Antibody recognition of a tail assembly chaperone

A surface that mixes charged and hydrophobic groups poses two problems at once: a binder must cover the nonpolar patches while leaving nearby charges paired or exposed to water. The tail assembly chaperone from Pseudomonadota presents such a surface, spread across helices, strands and loops. The binder here is an antibody Fv.

Target sequence: MFKLDFSDTYPWPVEVALIDDKGKTKKTRFVAVFRRLNRHEVESLLDETKSGEIDDAEFCRRVVEDWKEVIDADGNPLQFSPQNLDAVIEIVPVAGCIVRSWFDSIAEGARKN

Starting Fv: VH: QVQLVQSGAEVKKPGSSVKVSCKSSGGPINGLQVSWVRQAPGQGLDWMGGILPEYDFIAYAQKFQGRVTISADIFSNTAYMELNSLTSEDTAVYFCARDSDTPGTMALAVWGQGTTVTVSS VL: QSALTQPPAVSGTPGQRVTISCSGSDSKIANGEINWYQQFPGTAPKLLIYSDDERPSVVPDRFSGSKSGTSASLAISGLQSEDEAEYYCAAAGALRRLYVFGGGTQLTVL

A model of the two together, with the target as the first chain:
């Protein structure tokens, strides 16, 4: 039985590799809450990336609605807001990591668990 | 277990076109990107483009834009690359490759055996 | 227009540690994902390193990758004669789903 009762968003893990204060790569993760796009919306978004109309920062703004497990430099929870998203995606390579994870999320089960 | 099997070698004249096929066995292609990579004799690897078949999303390297057409048929589990207006500089081995199924990864994990295309007059 | 630069050749003797560099722009190296591929003559390339420093389970741990700033490196410790091959770095960009290969490095084991 196919049920048509899906949430407007879904959580998805994002893996990020950052350089720590000792110059070492530290891999970490958080949970993005992605907007659930229908097929036409996905195709439109992909067309915009192909044309160069949007960059990875704007892509993130289009698809990220919330997050979990994001903390600031002091270890305090960083609440989601458009302003805080803008600050986070300016950190190299965070925007690219989010985009890569989004493509994982639309792969329709082709990825291994 | 996933294997990519490509069509056989081709000999072509300048000005003609070639279409190479890449059939996946042991797993579908629709959820993972399939790329085409060529290697001229004694030269390095040269990424031509790729397709995400589920969404018919196609990316081309700028060098090949306008001469290459990449496509896929999800029902036959086969990707295609067609290169037009061939010159002797297009003599190369053409590989297809599929992205890794490992989450969070963009890497060409599964490779076809290669298809030799020779362009001579 | 070549985004990734590798030395054309490196050499070493069995048991040594060798490194192969890969350098490029911030947009390709720092903001992208770096892969390494091994290719023997007459065969298809094989994925050696993905996600900058991860190995497929079939690849021996004497192969390691690293990335710092605009540079990436492949290290091979305990060099063996069967490691004689061509090695390519590649950068993968998620937004447009593009790959760019370096020029390749021929490793000779003396």
């Amino acid at each position: 039985m196919f049920k048509l009762d899906f949430s407007d968003t879904y959580p998805w893990p994002v893996e990020v590799a950052l350089i720590d204060d000792k110059g070492k790569t530290k891999k970490t993760r958080f949970v993005a809450v992605f907007r659930r796009l229908n097929r036409h919306e996905v195709e439109s978004l992909l067309d915009e990336t192909k044309s160069g109309e949007i960059d990875d920062a704007e892509f993130c703004r289009r698809v990220v609605e919330d997050w979990k497990e994001v903390i600031d430099a002091d270890g305090n929870p960083l609440q989601f807001s458009p302003q805080n998203l803008d600050a986070v995606i300016e950190i190299v390579p965070v925007a690219g990591c989010i985009v890569r994870s989004w493509f994982d999320s639309i792969a329709e089960g082709a990825r291994k668990n | 277990q996933v294997q990519l099997v490509q069509s056989g070698a081709e000999v072509k004249k300048p000005g003609s076109s070639v279409k190479v096929s890449c059939k996946s066995s042991g797993g579908p292609i629709n959820g993972l990107q399939v790329s085409w990579v060529r290697q001229a004799p004694g030269q390095g690897l040269d990424w031509m483009g790729g397709i995400l078949p589920e969404y018919d999303f196609i990316a081309y390297a700028q060098k090949f834009q306008g001469r290459v057409t990449i496509s896929a048929d999800i029902f036959s589990n086969t990707a295609y690359m067609e290169l037009n207006s061939l010159t002797s500089e297009d003599t190369a081995v053409y590989f297809c490759a599929r992205d890794s199924d490992t989450p969070g990864t963009m890497a060409l994990a599964v490779w076809g055996q290669g298809t030799t295309v020779t362009v001579s007059s | 227009q070549s985004a990734l630069t590798q030395p054309p050749a490196v050499s070493g003797t069995p048991g040594q540690r060798v490194t192969i560099s890969c350098s490029g722009s911030d947009s390709k190296i720092a903001n992208g994902e770096i892969n390494w591929y091994q290719q023997f003559p007459g065969t298809a390339p094989k994925l050696l390193i993905y996600s900058d420093d991860e190995r497929p389970s079939v690849v021996p741990d004497r192969f390691s990758g690293s990335k710092s700033g605009t540079s990436a490196s492949l290290a091979i410790s305990g060099l063996q004669s069967e490691d004689e091959a061509e090695y390519y770095c590649a950068a993968a960009g998620a937004l447009r789903r593009l790959y760019v290969f370096g020029g390749g490095t021929q490793l000779t084991v003396l």

All structures and binding effects described here are computed, not measured. Heavy-chain residues carry the prefix H:, light-chain residues carry L:, and target residues have none. Numbering runs sequentially along each chain. Each candidate is compared with the baseline, the best design up to that point.

1. With L:L95I in CDR-L3, the Fv is predicted to bind more weakly. Isoleucine meets the same residues as leucine: Thr49, Asp55, Asp56 and Phe59. Elsewhere, L:Ala94 gains contact with Gly96, but H:Glu54 moves away from Glu108 and H:Thr105 loses a backbone hydrogen bond to Arg111. Branching closer to the backbone may shift the fit slightly, and the baseline keeps leucine.

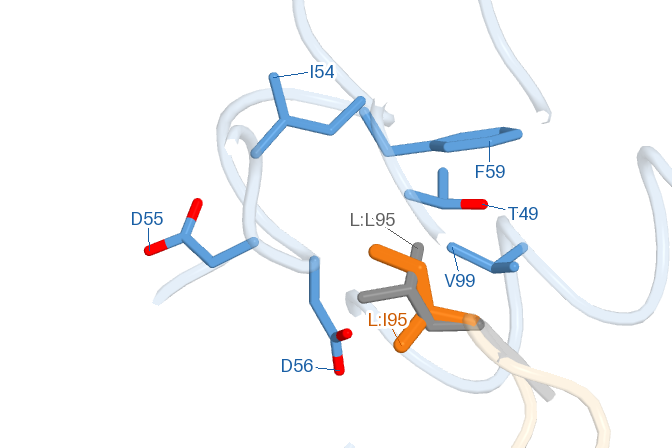
L:L95I beside Thr49, Asp55, Asp56 and Phe59, with the old side chain gray, the new one orange and target residues blue. Throughout, dashed lines are the polar contacts of just the one model drawn; the text counts only contacts that most of the models share.

2. The candidate H:P103E, in CDR-H3, is expected to be a much weaker binder. Proline only grazes Asp104, Arg111 and Lys112, and the variant cannot be placed reliably on the target. Losing the ring may loosen the loop, or the new carboxylate may repel Asp104. The substitution is dropped.

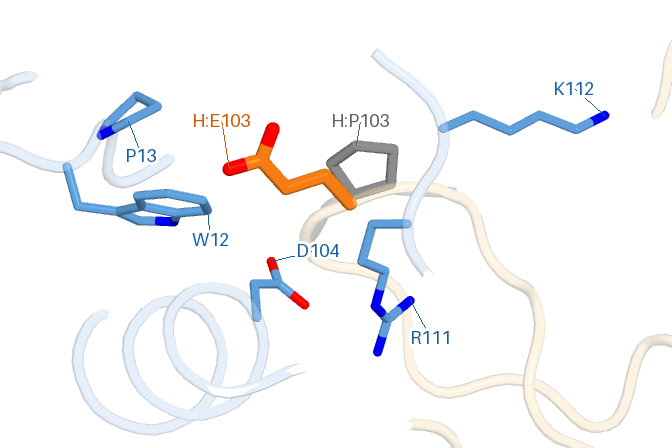
H:P103E, overlaid on the baseline pose, near Asp104, Arg111 and Lys112.

3. For H:T105D, also in CDR-H3, predicted binding is greatly reduced. Threonine makes a backbone hydrogen bond with Arg111, whereas the aspartate variant has no dependable binding mode. An acid near arginine looks attractive, but its desolvation may cost more than any pairing returns. Threonine stays.

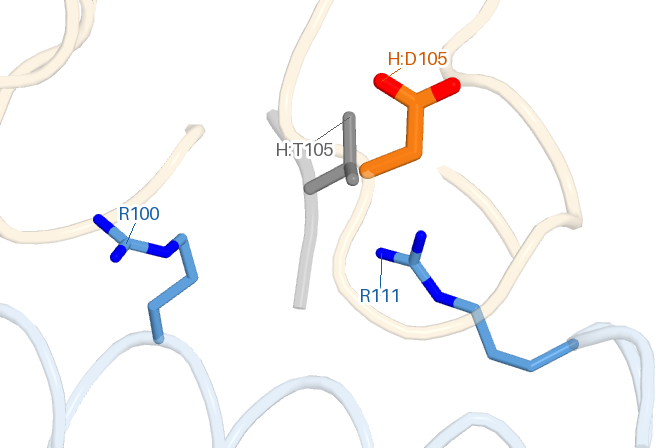
H:T105D, overlaid on the baseline pose, with Arg100 and Arg111.

4. Combining H:Y55W in CDR-H2 with H:T102I in CDR-H3 gives a candidate predicted to bind more tightly. Tryptophan lies against the same helical patch as tyrosine, formed by Arg39, Val42, Leu46 and Ile106, and isoleucine preserves the backbone hydrogen bond to Arg111. H:Met106 gains contact with Arg100, while backbone hydrogen bonds from H:Ile58 to Lys50 and H:Thr105 to Arg111 disappear. The larger ring may cover the patch better, though this comparison cannot separate the two substitutions. Both enter the baseline.

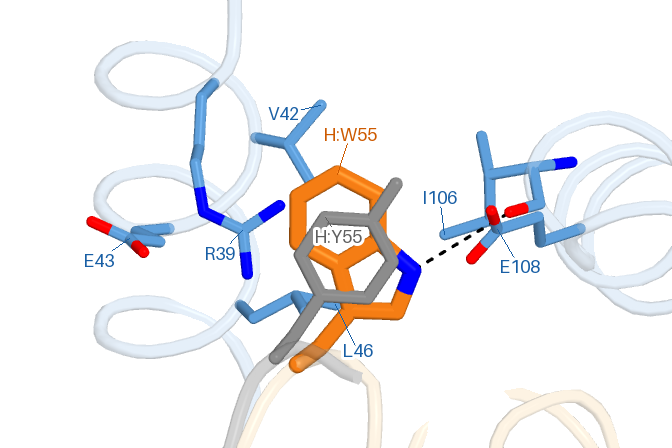
H:Y55W with Arg39, Val42, Leu46 and Ile106.

5. When H:P103H is paired with L:L95Y, the Fv is predicted to bind far more weakly. No trustworthy arrangement of the complex emerges. Histidine removes the proline constraint near Asp104 and Arg111, and tyrosine may be too bulky for the leucine site beside Thr49 and Phe59. Either could be responsible, and neither is kept.

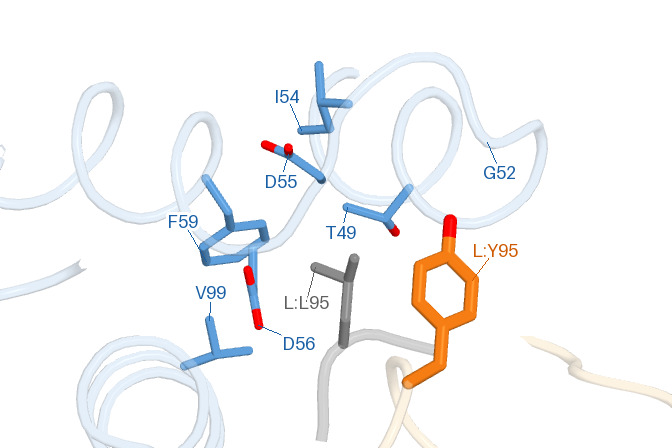
L:L95Y, overlaid on the baseline pose, near Thr49, Asp55, Asp56 and Phe59.

6. L:S51N in CDR-L2, together with L:L95F, is expected to make a much weaker binder. Serine has a backbone hydrogen bond with Lys27 and leucine sits against Phe59 and its neighbors, but the variant's position is too uncertain to assign contacts. A second aromatic ring faring badly at L:95 suggests limited room, although both come with another substitution. The baseline stands.

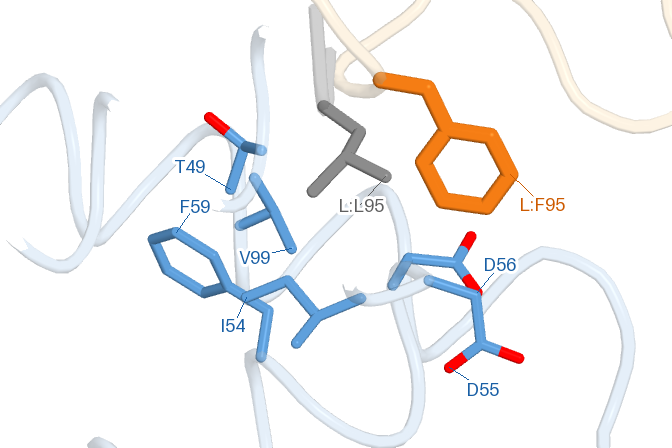
L:L95F, overlaid on the baseline pose, near Thr49, Asp55, Asp56 and Phe59.

7. The reversion H:W55Y sharply reduces predicted binding. Tyrosine still reaches Arg39, Val42, Leu46 and Ile106, and the H:Ile58 hydrogen bond to Lys50 returns, but H:Ile102 loses its bond to Arg111 and H:Met106 leaves Arg100. Since isoleucine remains at H:102, this candidate isolates the value of tryptophan, which is retained. Its broader indole probably fills the patch more completely, even with identical partners.

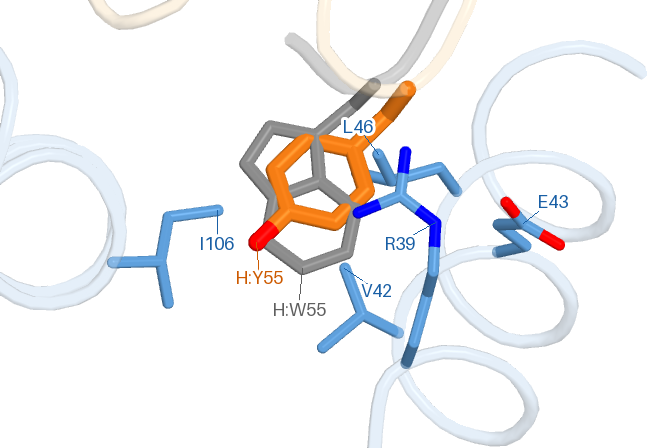
H:W55Y with Arg39, Val42, Leu46 and Ile106.

8. With H:F57M and H:I58G in CDR-H2, the candidate is predicted to bind much more weakly. Methionine keeps phenylalanine's contact with Leu46 and adds Lys50, while glycine, like isoleucine, only brushes Lys50. These contacts do not explain the loss. Two more flexible residues may destabilize the loop, and both are discarded.

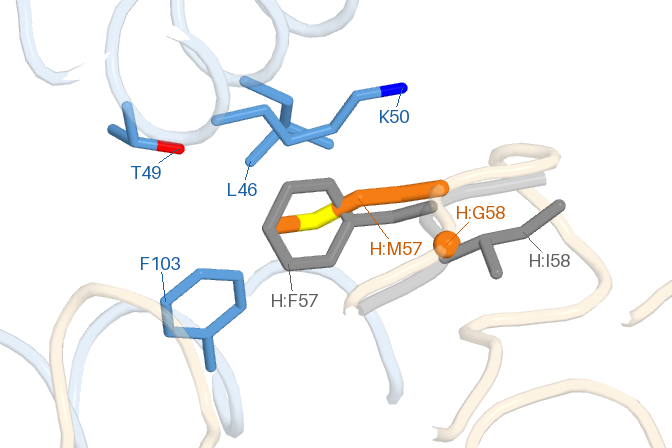
H:F57M and H:I58G near Leu46, Thr49, Lys50 and Phe103.

9. H:G31S, in CDR-H1, is expected to give a weaker binder. Glycine lies at the fringe of Ala107 and Ala110, and serine adds only a glancing contact with Arg111. H:Trp55 gains contact with Glu43, but H:Ile102 loses its backbone hydrogen bond to Arg111. Even a small side chain may disturb the approach to this helix, so glycine stays.

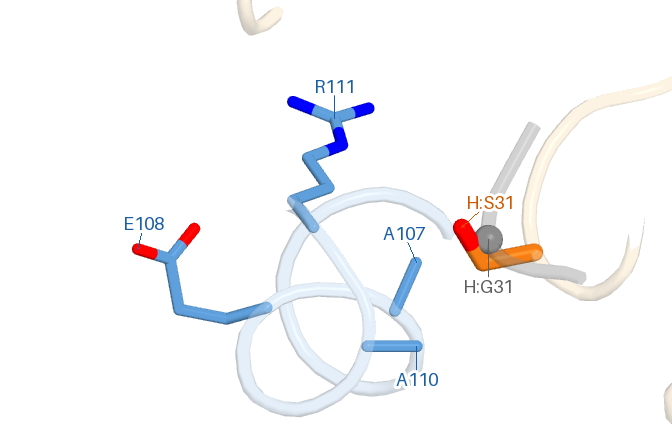
H:G31S near Ala107, Ala110 and Arg111.

10. With H:G104F in CDR-H3, predicted binding is improved. The backbone hydrogen bonds to Arg100 and Asp104 survive, and the new ring settles against Pro13, Val14, Glu15 and Arg29 on the target's strands. H:Met106 loses its contact with Arg100. Phenylalanine appears to cover surface that glycine leaves unused, plausibly including the aliphatic stems of the charged residues. It joins the baseline.

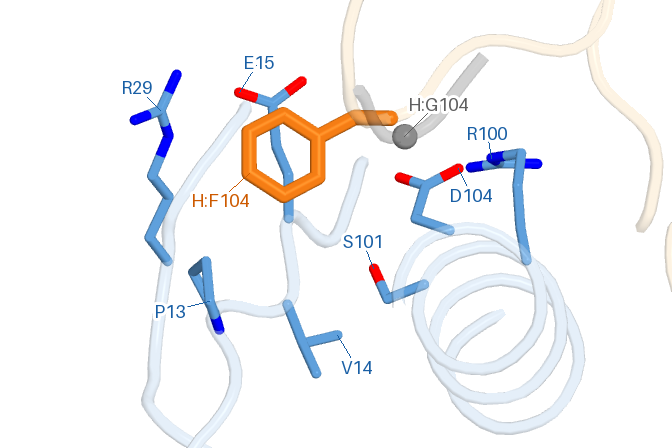
H:G104F with Pro13, Val14, Glu15, Arg29, Arg100 and Asp104.

11. The CDR-H2 substitution H:L52K yields a candidate predicted to bind far more weakly. Leucine rests against Phe103, whereas the lysine variant finds no well-defined placement. A charge facing the hydrophobic Phe103 and Ile106 would probably lose its water without gaining a partner. Leucine is kept.

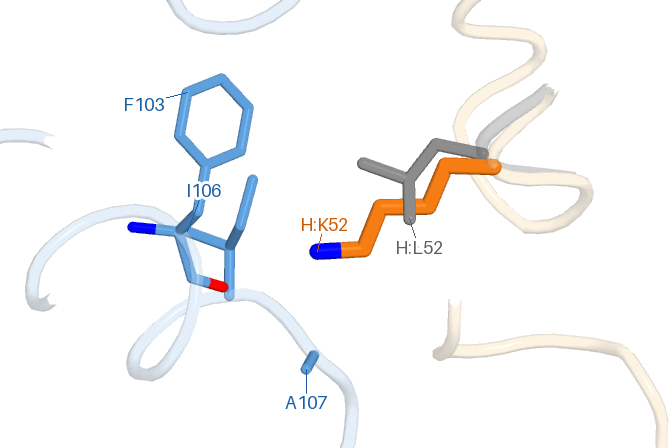
H:L52K, overlaid on the baseline pose, near Phe103, Ile106 and Ala107.

12. For H:N30E in CDR-H1, predicted binding is essentially unchanged. Asparagine hydrogen-bonds to Glu108, while glutamate makes no lasting contact with the target. The bond seems to contribute little, perhaps because water can replace it. The baseline retains asparagine.

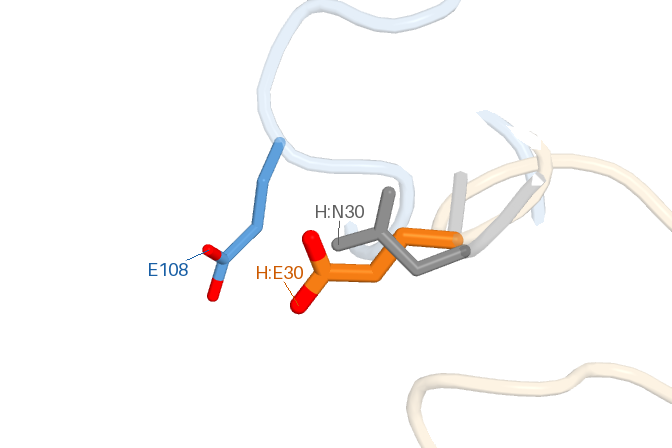
H:N30E near Glu108.

13. H:D101E in CDR-H3 is expected to bind about as well as the baseline. The main-chain hydrogen bond with Lys112 persists, but aspartate's salt bridge and packing with that lysine are lost, as is a hydrogen bond from L:Arg96 to the Thr49 backbone. An ion pair so near the target's terminus may be too exposed to matter much. The substitution is not adopted.

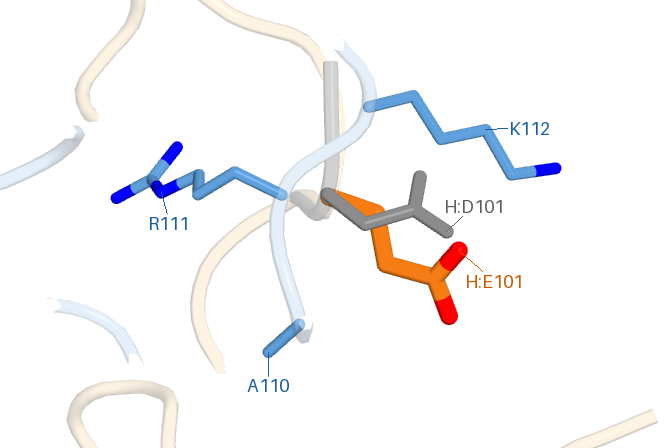
H:D101E with Ala110, Arg111 and Lys112.

14. L:A30M, in CDR-L1, leaves predicted binding about the same. Alanine skims Val92 and Pro93 in a target loop, and methionine forms no persistent contact. The L:Arg96 bond to Thr49 is again lost. Added hydrophobic bulk seems to offer nothing without a surface to rest on, and alanine stays.

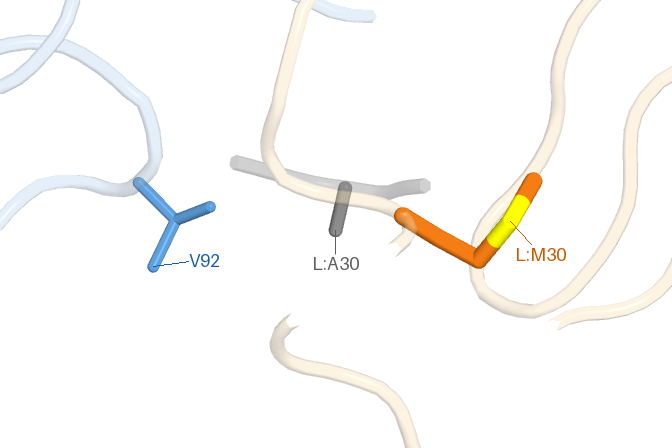
L:A30M near Val92.

15. With H:L32F in CDR-H1, the Fv is predicted to bind more tightly. Leucine contacts Ala110 and Arg111, while phenylalanine engages Arg111 alone. H:Gly31 gains a backbone hydrogen bond to that arginine, as H:Ser100 and H:Ile102 lose theirs and L:Arg96 loses its bond to Thr49. A cation–π interaction between ring and guanidinium could outweigh these losses. The substitution is carried forward.

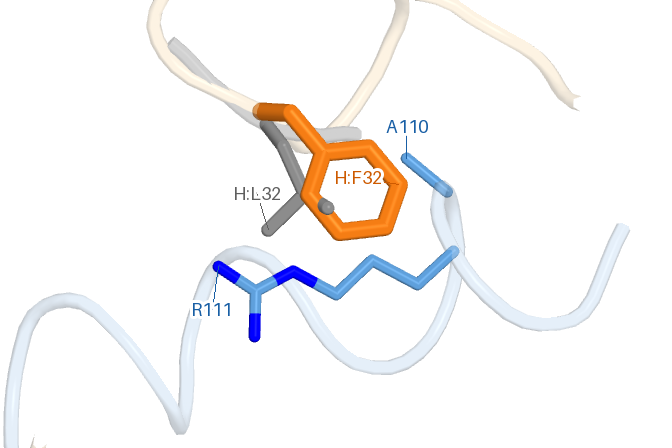
H:L32F with Ala110 and Arg111.

The best design overall carries H:L32F, H:Y55W, H:T102I and H:G104F. Its interface is modelled with confidence, and it is expected to be a much stronger binder than the starting Fv.

Final Fv: VH: QVQLVQSGAEVKKPGSSVKVSCKSSGGPINGFQVSWVRQAPGQGLDWMGGILPEWDFIAYAQKFQGRVTISADIFSNTAYMELNSLTSEDTAVYFCARDSDIPFTMALAVWGQGTTVTVSS VL: QSALTQPPAVSGTPGQRVTISCSGSDSKIANGEINWYQQFPGTAPKLLIYSDDERPSVVPDRFSGSKSGTSASLAISGLQSEDEAEYYCAAAGALRRLYVFGGGTQLTVL

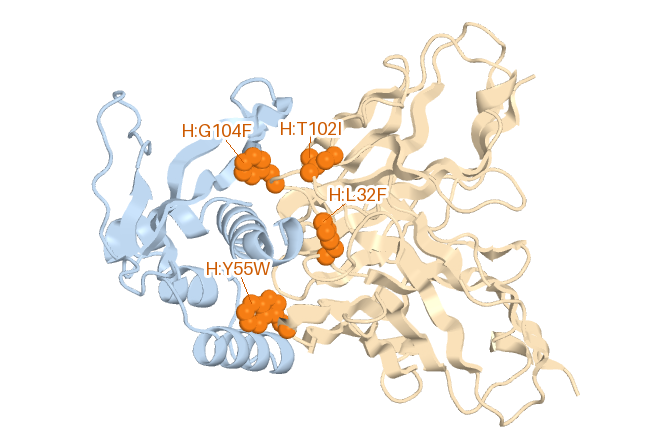
The final complex, with the target pale blue, the binder pale orange and side chains that differ from the start as orange spheres.

The predictions favor aromatic side chains at three sites: tryptophan at H:55 over Arg39, Val42, Leu46 and Ile106; phenylalanine at H:104 against Pro13, Val14, Glu15 and Arg29; and phenylalanine at H:32 beside Arg111. Isoleucine at H:102 has no demonstrated benefit of its own. Leucine is preferred to the alternatives tried at H:52, facing Phe103, and at L:95, beside Phe59, while H:Phe57 covers Leu46.

Salt bridges accompany this packing in the model, joining H:Glu54 to Arg39, L:Glu33 to Arg100, and L:Asp53 and L:Glu54 to Lys27, though none is tested by substitution. The predictions also favor keeping H:Gly31, H:Pro103 and H:Thr105, and leave some latitude at H:30, H:101 and L:30. They argue against a charge facing Phe103, acids at H:103 or H:105 and, less certainly, aromatic bulk at L:95 or added flexibility in CDR-H2.